The target is 8-oxo-dGTP diphosphatase from Omnitrophica bacterium.

Target sequence: MKSATAGVIWDQDQVLIAKRRKDEYWEFPGGKIEPGESAQECLIREIREELSISIRIEEYLARIQGRFRGRDMDLHAFHAVWVAGDLDLSVHTEVRRIDPLELPQYRFIHEDREIVKIIKP

Starting binder sequence: MLLEALRKLRNAVQVFAVNVELFRDSVKEGKASDGQLKQLKEDLETIEEKIKQAKEEIERVKSQ

Backbone model:
Amino acid sequence: MKSATAGVIWDQDQVLIAKRRKDEYWEFPGGKIEPGESAQECLIREIREELSISIRIEEYLARIQGRFRGRDMDLHAFHAVWVAGDLDLSVHTEVRRIDPLELPQYRFIHEDREIVKIIKP
Amino acid sequence: MLLEALRKLRNAVQVFAVNVELFRDSVKEGKASDGQLKQLKEDLETIEEKIKQAKEEIERVKSQ
């Protein structure tokens, strides 16, 4: 089974969103869970690799089922808090800190639209 | 307050269930790790805390 994580990462009352290089859609950053790691370990690792920051996981948010390259995939979303580090992007073209009321203004990848629905005010 | 406490408990149980599934798969592949065991323990501790909070909210509602 293929599983992935996504982080709804807070810096005070703003949420981080990341712009994908490939198609310029927005996403909540994360990645595929590797063998031998928990869902939380995966998210922490992916955020350090992609954004160069440290996070603290606060809460499991949702399990979202989707398709990725013709395969069923489970996406596990978490609320997290930015605790340390300075942004240094390795895979995204842009990261923004936005008021969550602004989320509907952004074009998200399909699976992450479900996350937006869950967290919108 | 009660509905929020119950939601948090449900979420804690859900992530534990996910991590049990991941651990079972890792065992089958011979790749289970100490990190997974540590996280399972932490998930259980979180569930315990959320149970306590939910019980407190039930008592608060009952006393109104």

All structures and outcomes here are computed predictions, and none has been tested by experiment.

With the starting binder as the reference, what do the edits Arg7Lys, Glu21Gln and Gln36Glu achieve? The candidate is far inferior by the score. Binder Arg7 forms a salt bridge with target Glu59, which the shorter lysine fails to keep despite its positive charge. Position 21 loses faint contact with target Met1 and Arg63, while position 36 still rests against target Gly36 and Glu37. The missing bridge is a plausible cause, though it is not isolated.

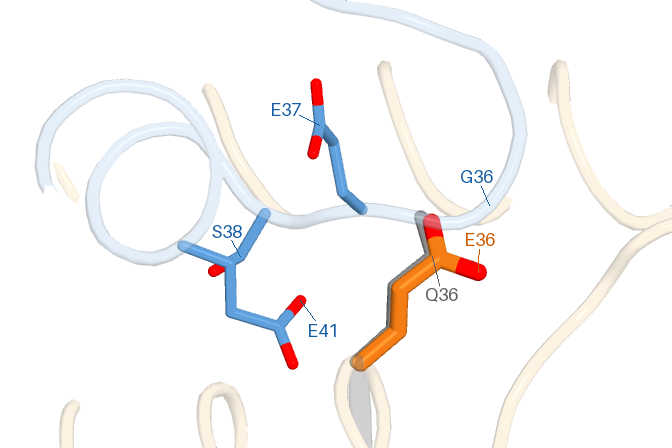
Gln36Glu beside target Gly36, Glu37, Ser38 and Glu41, with the old side chain gray, the new one orange and target residues blue. Only one of the repeated predictions is pictured each time, with dashes for its possible hydrogen bonds; the text counts only contacts that most of the models share.

How does the binder fare with Lys8Arg, Gln36Asn and Gln39Met? By the score it is greatly inferior, and it has no reliable placement on the target. In the reference, Lys8 only grazes target Glu59, but Gln36 lies against target Gly36 and Glu37, and Gln39 against target Ser38 and Gln40. Shortening one glutamine and removing the other's amide may spoil their fit to this polar stretch.

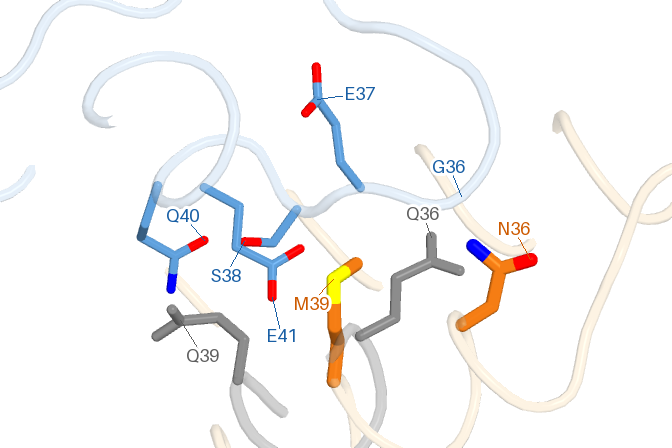
Gln39Met and Gln36Asn near target Gly36, Glu37, Ser38 and Gln40.

What follows from Arg7Asn, Ser26Thr and Lys31Arg? The result is far inferior by the score, with an uncertain binding position. The original residues supply, respectively, the bridge to target Glu59, a hydrogen bond to the backbone of target Gly36 and contact with target Pro35. Neutral asparagine cannot form a salt bridge, but any of the edits could contribute.

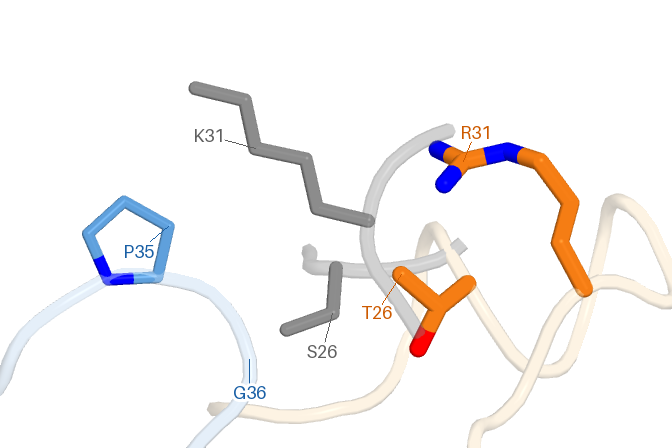
Ser26Thr and Lys31Arg, laid onto the reference pose, by target Pro35 and Gly36.

Where do Asn11Ser, Val15Ala and Ser33Thr leave the design? It is superior by the score and becomes the reference, carrying all three edits forward. Binder Ser11 keeps the hydrogen bond to the backbone of target Tyr60 without asparagine's packing, and Ala15 touches Tyr60 but no longer target Phe78. In the binder's loop, Thr33 retains the bond to the backbone of target Gly36 and, with an extra methyl group, also nestles against it.

Elsewhere, binder Val18 meets target Tyr60, binder Glu21 forms a salt bridge with target Arg63, and binder Gln36 bonds to the backbone of target Glu37. Binder Asp43 loses its hydrogen bond to target Gln40. The helices may be settling a little differently, and no single edit can take the credit.

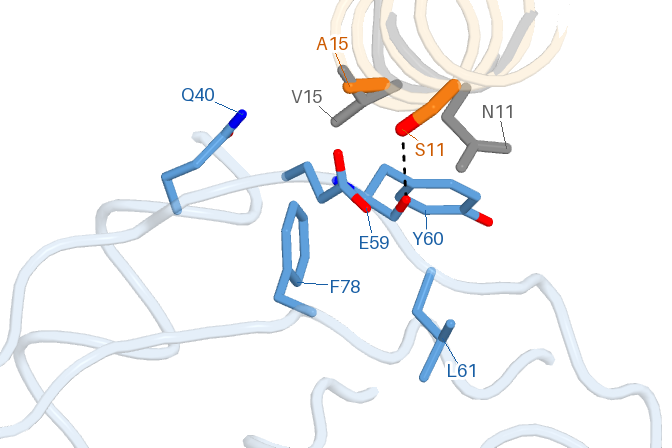
Asn11Ser and Val15Ala facing target Glu59, Tyr60 and Phe78.

Do Leu22Ile, Gly35Arg and Gln39Val help or hurt? They make the candidate far inferior by the score. Binder Ile22 keeps leucine's contacts with target Ile33, Ser38 and Ala39, and Arg35 turns a marginal contact with target Glu41 into a salt bridge. However, Val39 reaches target Ser38 without Gln40, Ala15 leaves target Tyr60, and binder Ser26 and Thr33 lose their bonds to target Gly36. The new bridge apparently cannot offset these losses.

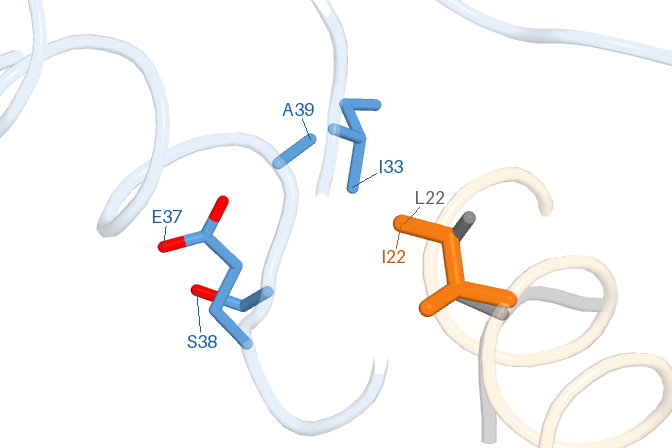
Leu22Ile among target Ile33, Glu37, Ser38 and Ala39.

What about Ala15Val, Asn19Asp and Arg24Ile? This combination is much inferior by the score and yields no dependable complex. Valine at 15, beside target Tyr60, is tolerated in the starting design, and Arg24 has no lasting target contact. Suspicion therefore falls on replacing Asn19, which touches target Ser38 and hydrogen-bonds to target Gln40 and the Ala39 backbone. Aspartate has a similar shape, but adds a charge and lacks the amide's hydrogen bond donor.

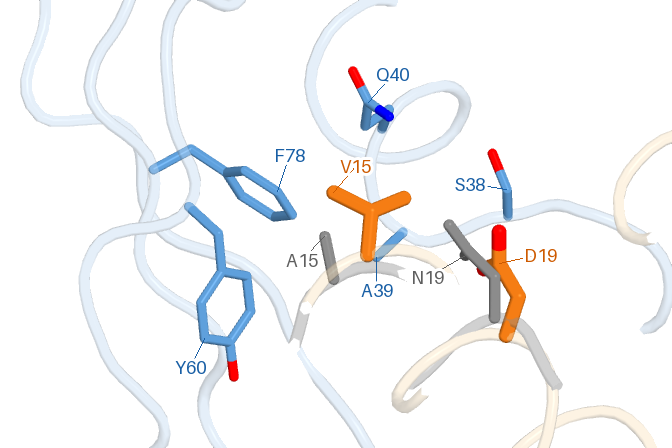
Asn19Asp and Ala15Val with target Ser38, Ala39, Gln40, Tyr60 and Phe78.

How does Asn19Asp do alongside Leu22Ile and Gln39Ile? The candidate is far inferior by the score, and its placement is too uncertain to give new contacts. All three original residues touch target Ser38, just before a target helix begins, so the edits may jointly disturb one closely fitted patch.

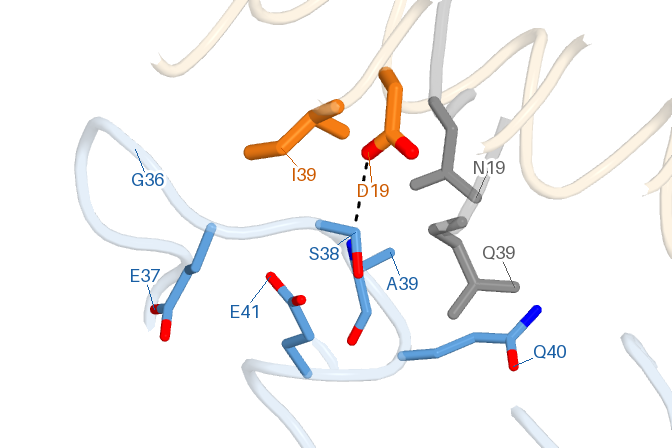
Asn19Asp and Gln39Ile along target Gly36 through Glu41.

What is the effect of Ala15Ile, Leu22Glu and Gln36Met? By the score, the design is greatly inferior. Binder Ile15 adds target Phe78 to its Tyr60 contact, and Asp43 regains its bond to target Gln40. Binder Glu22 keeps target Ile33 and bonds to Ser3, but leaves Ser38 and Ala39. Binder Met36 preserves glutamine's packing without the bond to the target Glu37 backbone. Putting a charge where leucine meets nonpolar side chains may outweigh the gains.

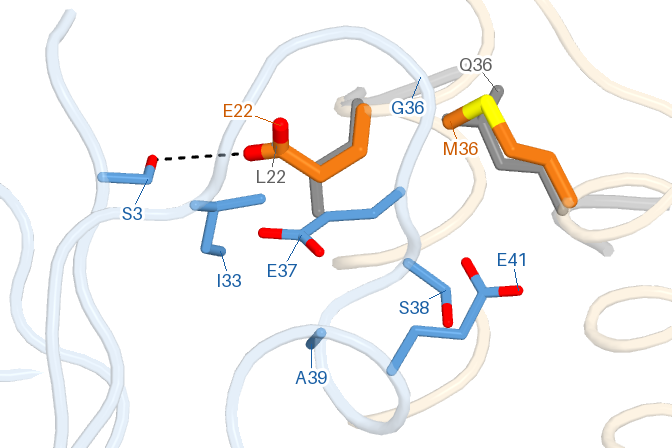
Leu22Glu and Gln36Met near target Ser3, Ile33, Gly36 and Glu37.

How do Ser11Met, Glu21Gln and Leu22Thr compare with the reference? They are far inferior by the score, and the binder sits differently. Met11 trades serine's bond to the target Tyr60 backbone for contact with target His79, Ile118 and Ile119. Gln21 loses the bridge to target Arg63, along with a like-charge approach to target Asp74. Thr22 leaves leucine's patch, bonding to the target Gln65 backbone and touching target Phe68. Removing several anchors together may be what shifts the binder.

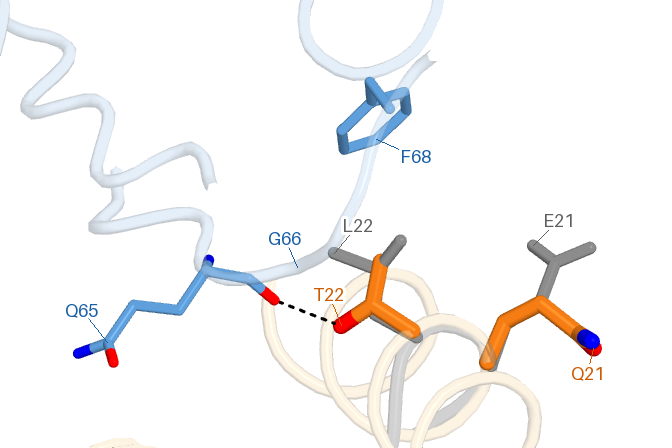
Leu22Thr and Glu21Gln near target Gln65, Gly66 and Phe68, with the old binder laid onto the new pose.

What happens with Ala15Phe, Leu22Val and Lys31Glu? The candidate proves much inferior by the score. Binder Phe15 spreads beyond target Tyr60 to Gln40, Ile57, Glu59 and Phe78, and position 31 still touches target Pro35. The shorter Val22, though, keeps only target Ile33, and the bridge to target Arg63 and bond to the target Glu37 backbone disappear. More contact at one position need not improve the whole interface.

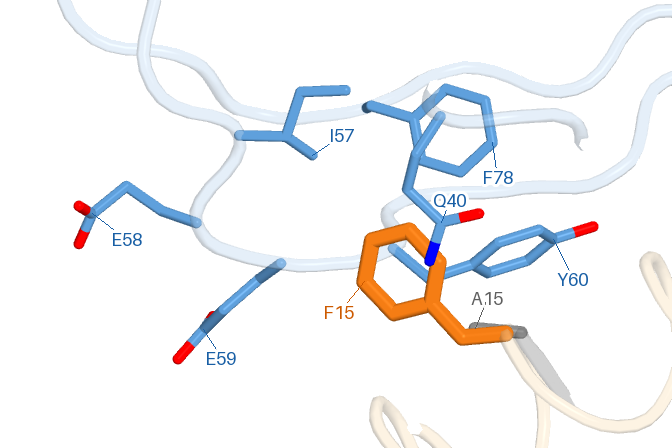
Ala15Phe amid target Gln40, Ile57, Glu59, Tyr60 and Phe78.

Where does a candidate with Lys8Glu, Asn19Leu and Thr33Val stand? It is far inferior by the score, with no trustworthy placement. Lys8 only brushes target Glu59, although glutamate there could be repelled. Leu19 and Val33 roughly preserve size while removing polar groups, where the reference hydrogen-bonds to target Ala39, Gln40 and Gly36. Shape alone is probably insufficient here.

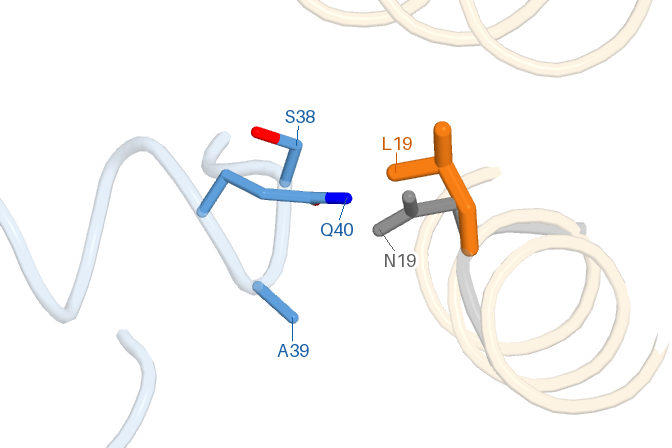
Asn19Leu, laid onto the reference pose, beside target Ser38, Ala39 and Gln40.

What comes of combining Asn19Asp, Ser26Ala and Gln39Met? The outcome is greatly inferior by the score, and no clear binding arrangement emerges. Ala26 lacks the hydroxyl that serine offers the target Gly36 backbone, and the other edits remove amides facing target Ser38 and Gln40. Asn19Asp has now accompanied an uncertain placement with different partners, which strengthens the case for asparagine.

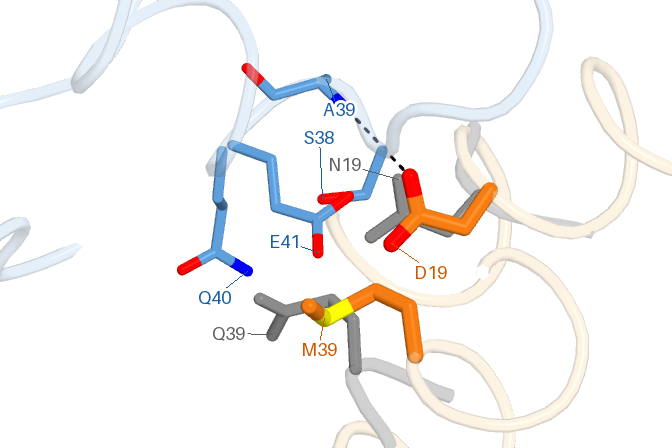
Asn19Asp and Gln39Met opposite target Ser38 through Glu41.

How does the design respond to Arg7Lys, Gln14Thr and Val20Ala? It is inferior by the score. Binder Thr14 still touches target Tyr60, and position 20 has no stable target contact either way. Lys7 again fails to hold target Glu59, and binder Gln36 loses its bond to the target Glu37 backbone. Arginine's reach and broad charged group seem to matter beyond charge alone.

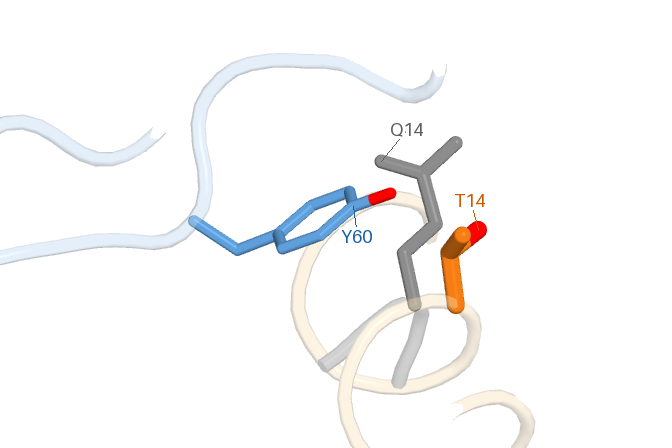
Gln14Thr next to target Tyr60.

What results from Ser11Thr, Leu22Arg and Gln39Glu? The candidate is far inferior by the score and cannot be placed with confidence. In the reference, binder Ser11 bonds to the target Tyr60 backbone, Leu22 fits against target Ile33, Ser38 and Ala39, and Gln39 touches target Ser38 and Gln40. A long, charged arginine probably suits leucine's largely nonpolar patch poorly, though the added branch at 11 and charge at 39 may also matter.

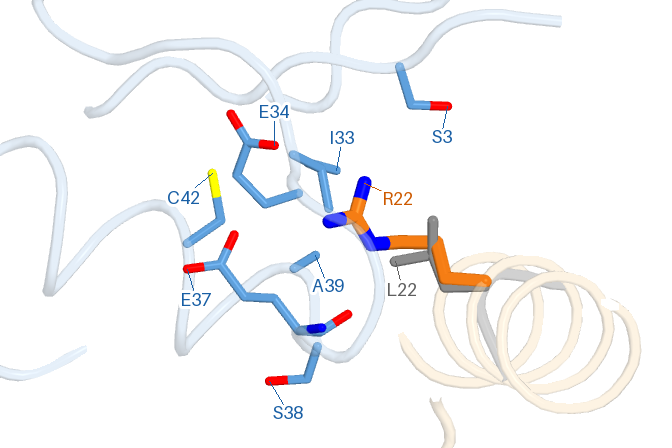
Leu22Arg, laid onto the reference pose, near target Ile33, Glu37, Ser38 and Ala39.

Which way do Lys8Ser, Ser11Asn and Ala15Glu move the design? It comes out greatly inferior by the score. Position 8 still only skims target Glu59, while binder Asn11 keeps the bond to the target Tyr60 backbone and adds one to Glu59. Binder Glu15 touches target Gln40 and Phe78 as well as Tyr60, and hydrogen-bonds to Gln40. These added contacts do not explain the result. One possibility is the cost of partly burying a negative charge beside two aromatic rings.

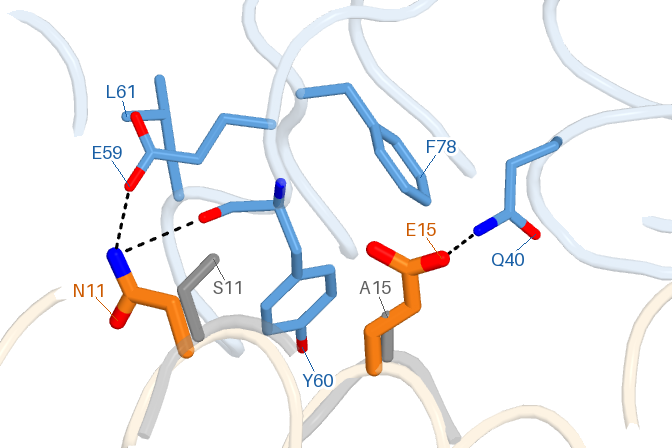
Ala15Glu and Ser11Asn by target Gln40, Glu59, Tyr60 and Phe78.

What do Leu22Met, Glu29Ile and Gly35Ile bring? By the score, they give an inferior candidate. Binder Ile29 and Ile35 turn glancing contacts into packing against target Pro35 and Glu41, respectively, and Gln39 gains a hydrogen bond to target Ser38. Yet Met22 keeps target Ile33 without Ser38 or Ala39, and binder Val18 leaves target Tyr60. Gains at the edge may not repay losses in the middle.

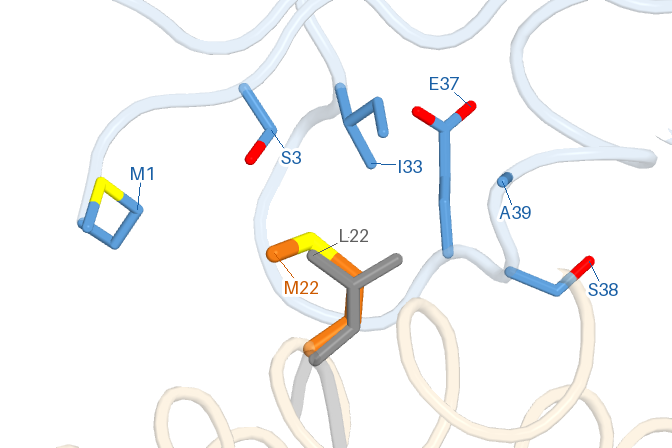
Leu22Met with target Ser3, Ile33, Ser38 and Ala39.

How do Ala15Leu, Val18Leu and Lys31Val fare? The candidate is superior by the score, and all three edits pass into the new reference. Binder Leu15 reaches target Gln40 and Phe78 as well as Tyr60. Leu18 keeps target His76 and exchanges Tyr60 for Ala39, while Val31 stays against target Pro35. Binder Asp43 recovers its bond to target Gln40, although the bridge to target Arg63 and bond to the target Glu37 backbone go. The leucines plausibly fill the space between the target's aromatic strand residues and its helix, but their contributions are not isolated.

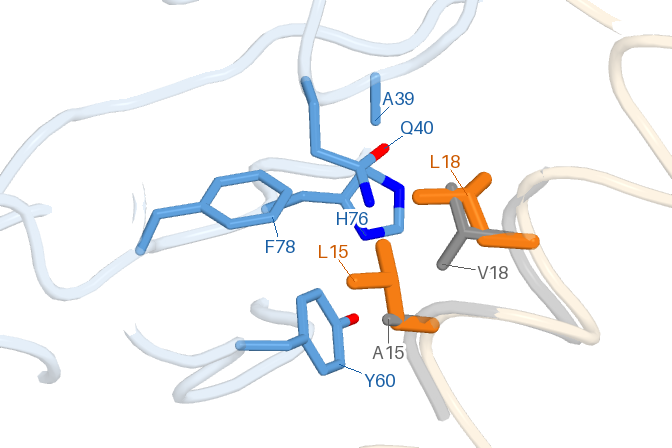
Ala15Leu and Val18Leu facing target Ala39, Gln40, Tyr60, His76 and Phe78.

What do Arg7Ala, Leu15Phe and Leu22Met do to this reference? They leave it far inferior by the score. Binder Ala7 cannot bridge to target Glu59. Phe15 adds target Ile57 and Glu59 to leucine's contacts, while Met22 keeps target Ile33 but swaps Ser38 and Ala39 for Ser3. Binder Ser11, Leu18 and Glu21 pick up target Glu59, Phe78 and Arg63, respectively, yet binder Asn19 no longer rests against target Ser38. The lost Arg7 bridge and looser fit around Ser38 probably outweigh these additions.

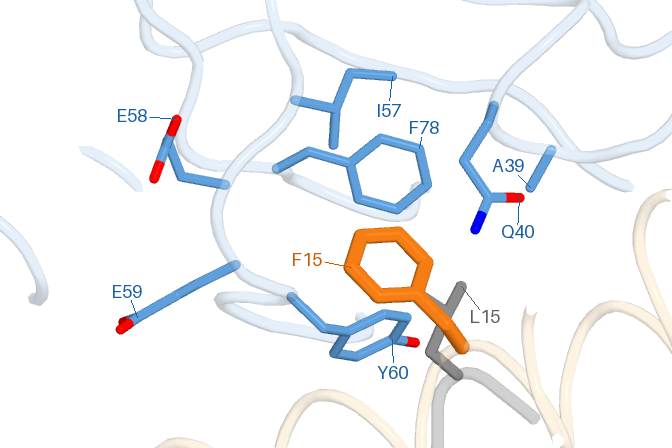
Leu15Phe among target Gln40, Ile57, Glu59, Tyr60 and Phe78.

How does a candidate with Arg7Asp, Leu18Lys and Gln36Arg compare? By the score it is greatly inferior, and its position on the target is unresolved. Binder Asp7 would face target Glu59 with a like charge, and Lys18 would put a charge where leucine lies against target Ala39 and His76. Either may be harmful, and the effect of arginine replacing glutamine beside target Gly36 and Glu37 cannot be separated from theirs.

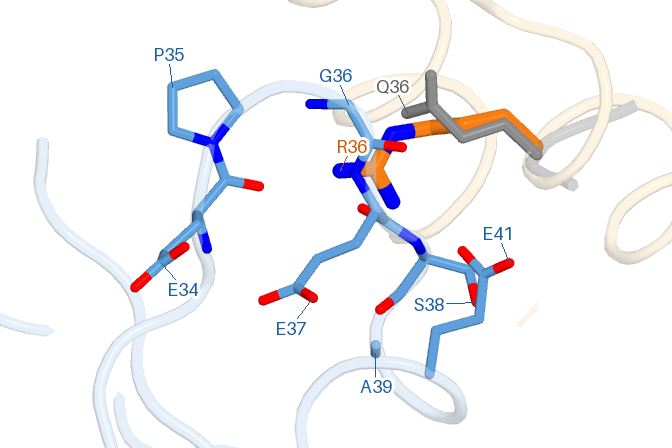
Gln36Arg, laid onto the reference pose, near target Gly36, Glu37, Ser38 and Glu41.

The best design overall carries Asn11Ser, Val15Leu (by way of alanine), Val18Leu, Lys31Val and Ser33Thr. It is far superior to the start by the score, and its interface is predicted with confidence.

Final binder sequence: MLLEALRKLRSAVQLFALNVELFRDSVKEGVATDGQLKQLKEDLETIEEKIKQAKEEIERVKSQ

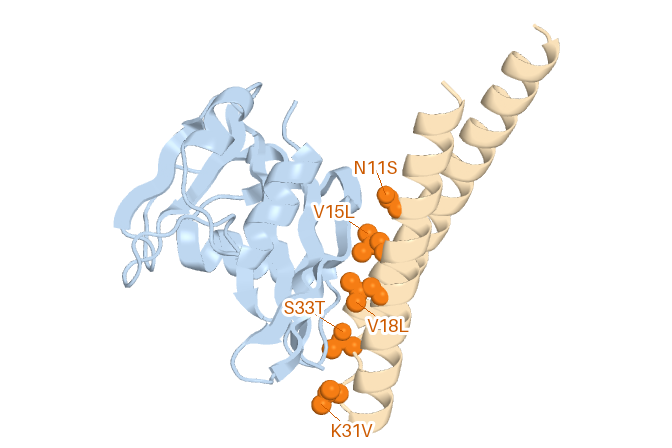
The whole final complex, with the target pale blue, the binder pale orange and side chains that differ from the start as orange spheres.

Against this target, the predictions favor a first helix with medium-sized nonpolar side chains at its center: Leu15 against target Gln40, Tyr60 and Phe78, Leu18 against target Ala39 and His76, and Leu22 against target Ile33, Ser38 and Ala39. They also favor specific polar anchors, with Asn19 bonding to the start of the target helix, Arg7 bridging to target Glu59 and a small Ser11 bonding to the backbone of target Tyr60, which binder Gln14 also touches. At the target's loop, they favor hydroxyls at binder positions 26 and 33 for the Gly36 backbone and accept valine at 31 beside target Pro35. On the second helix, they favor keeping polar Gln36, Gln39 and Asp43 along target Gly36 through Gln40.

Because the edits come in groups, each single-position lesson is an inference. With that caution, the predictions argue against replacing binder Arg7, Asn19 or Leu22 even with close relatives, putting charges at 15, 18 or 22, or giving up backbone hydrogen bonds for extra contacts at the edge.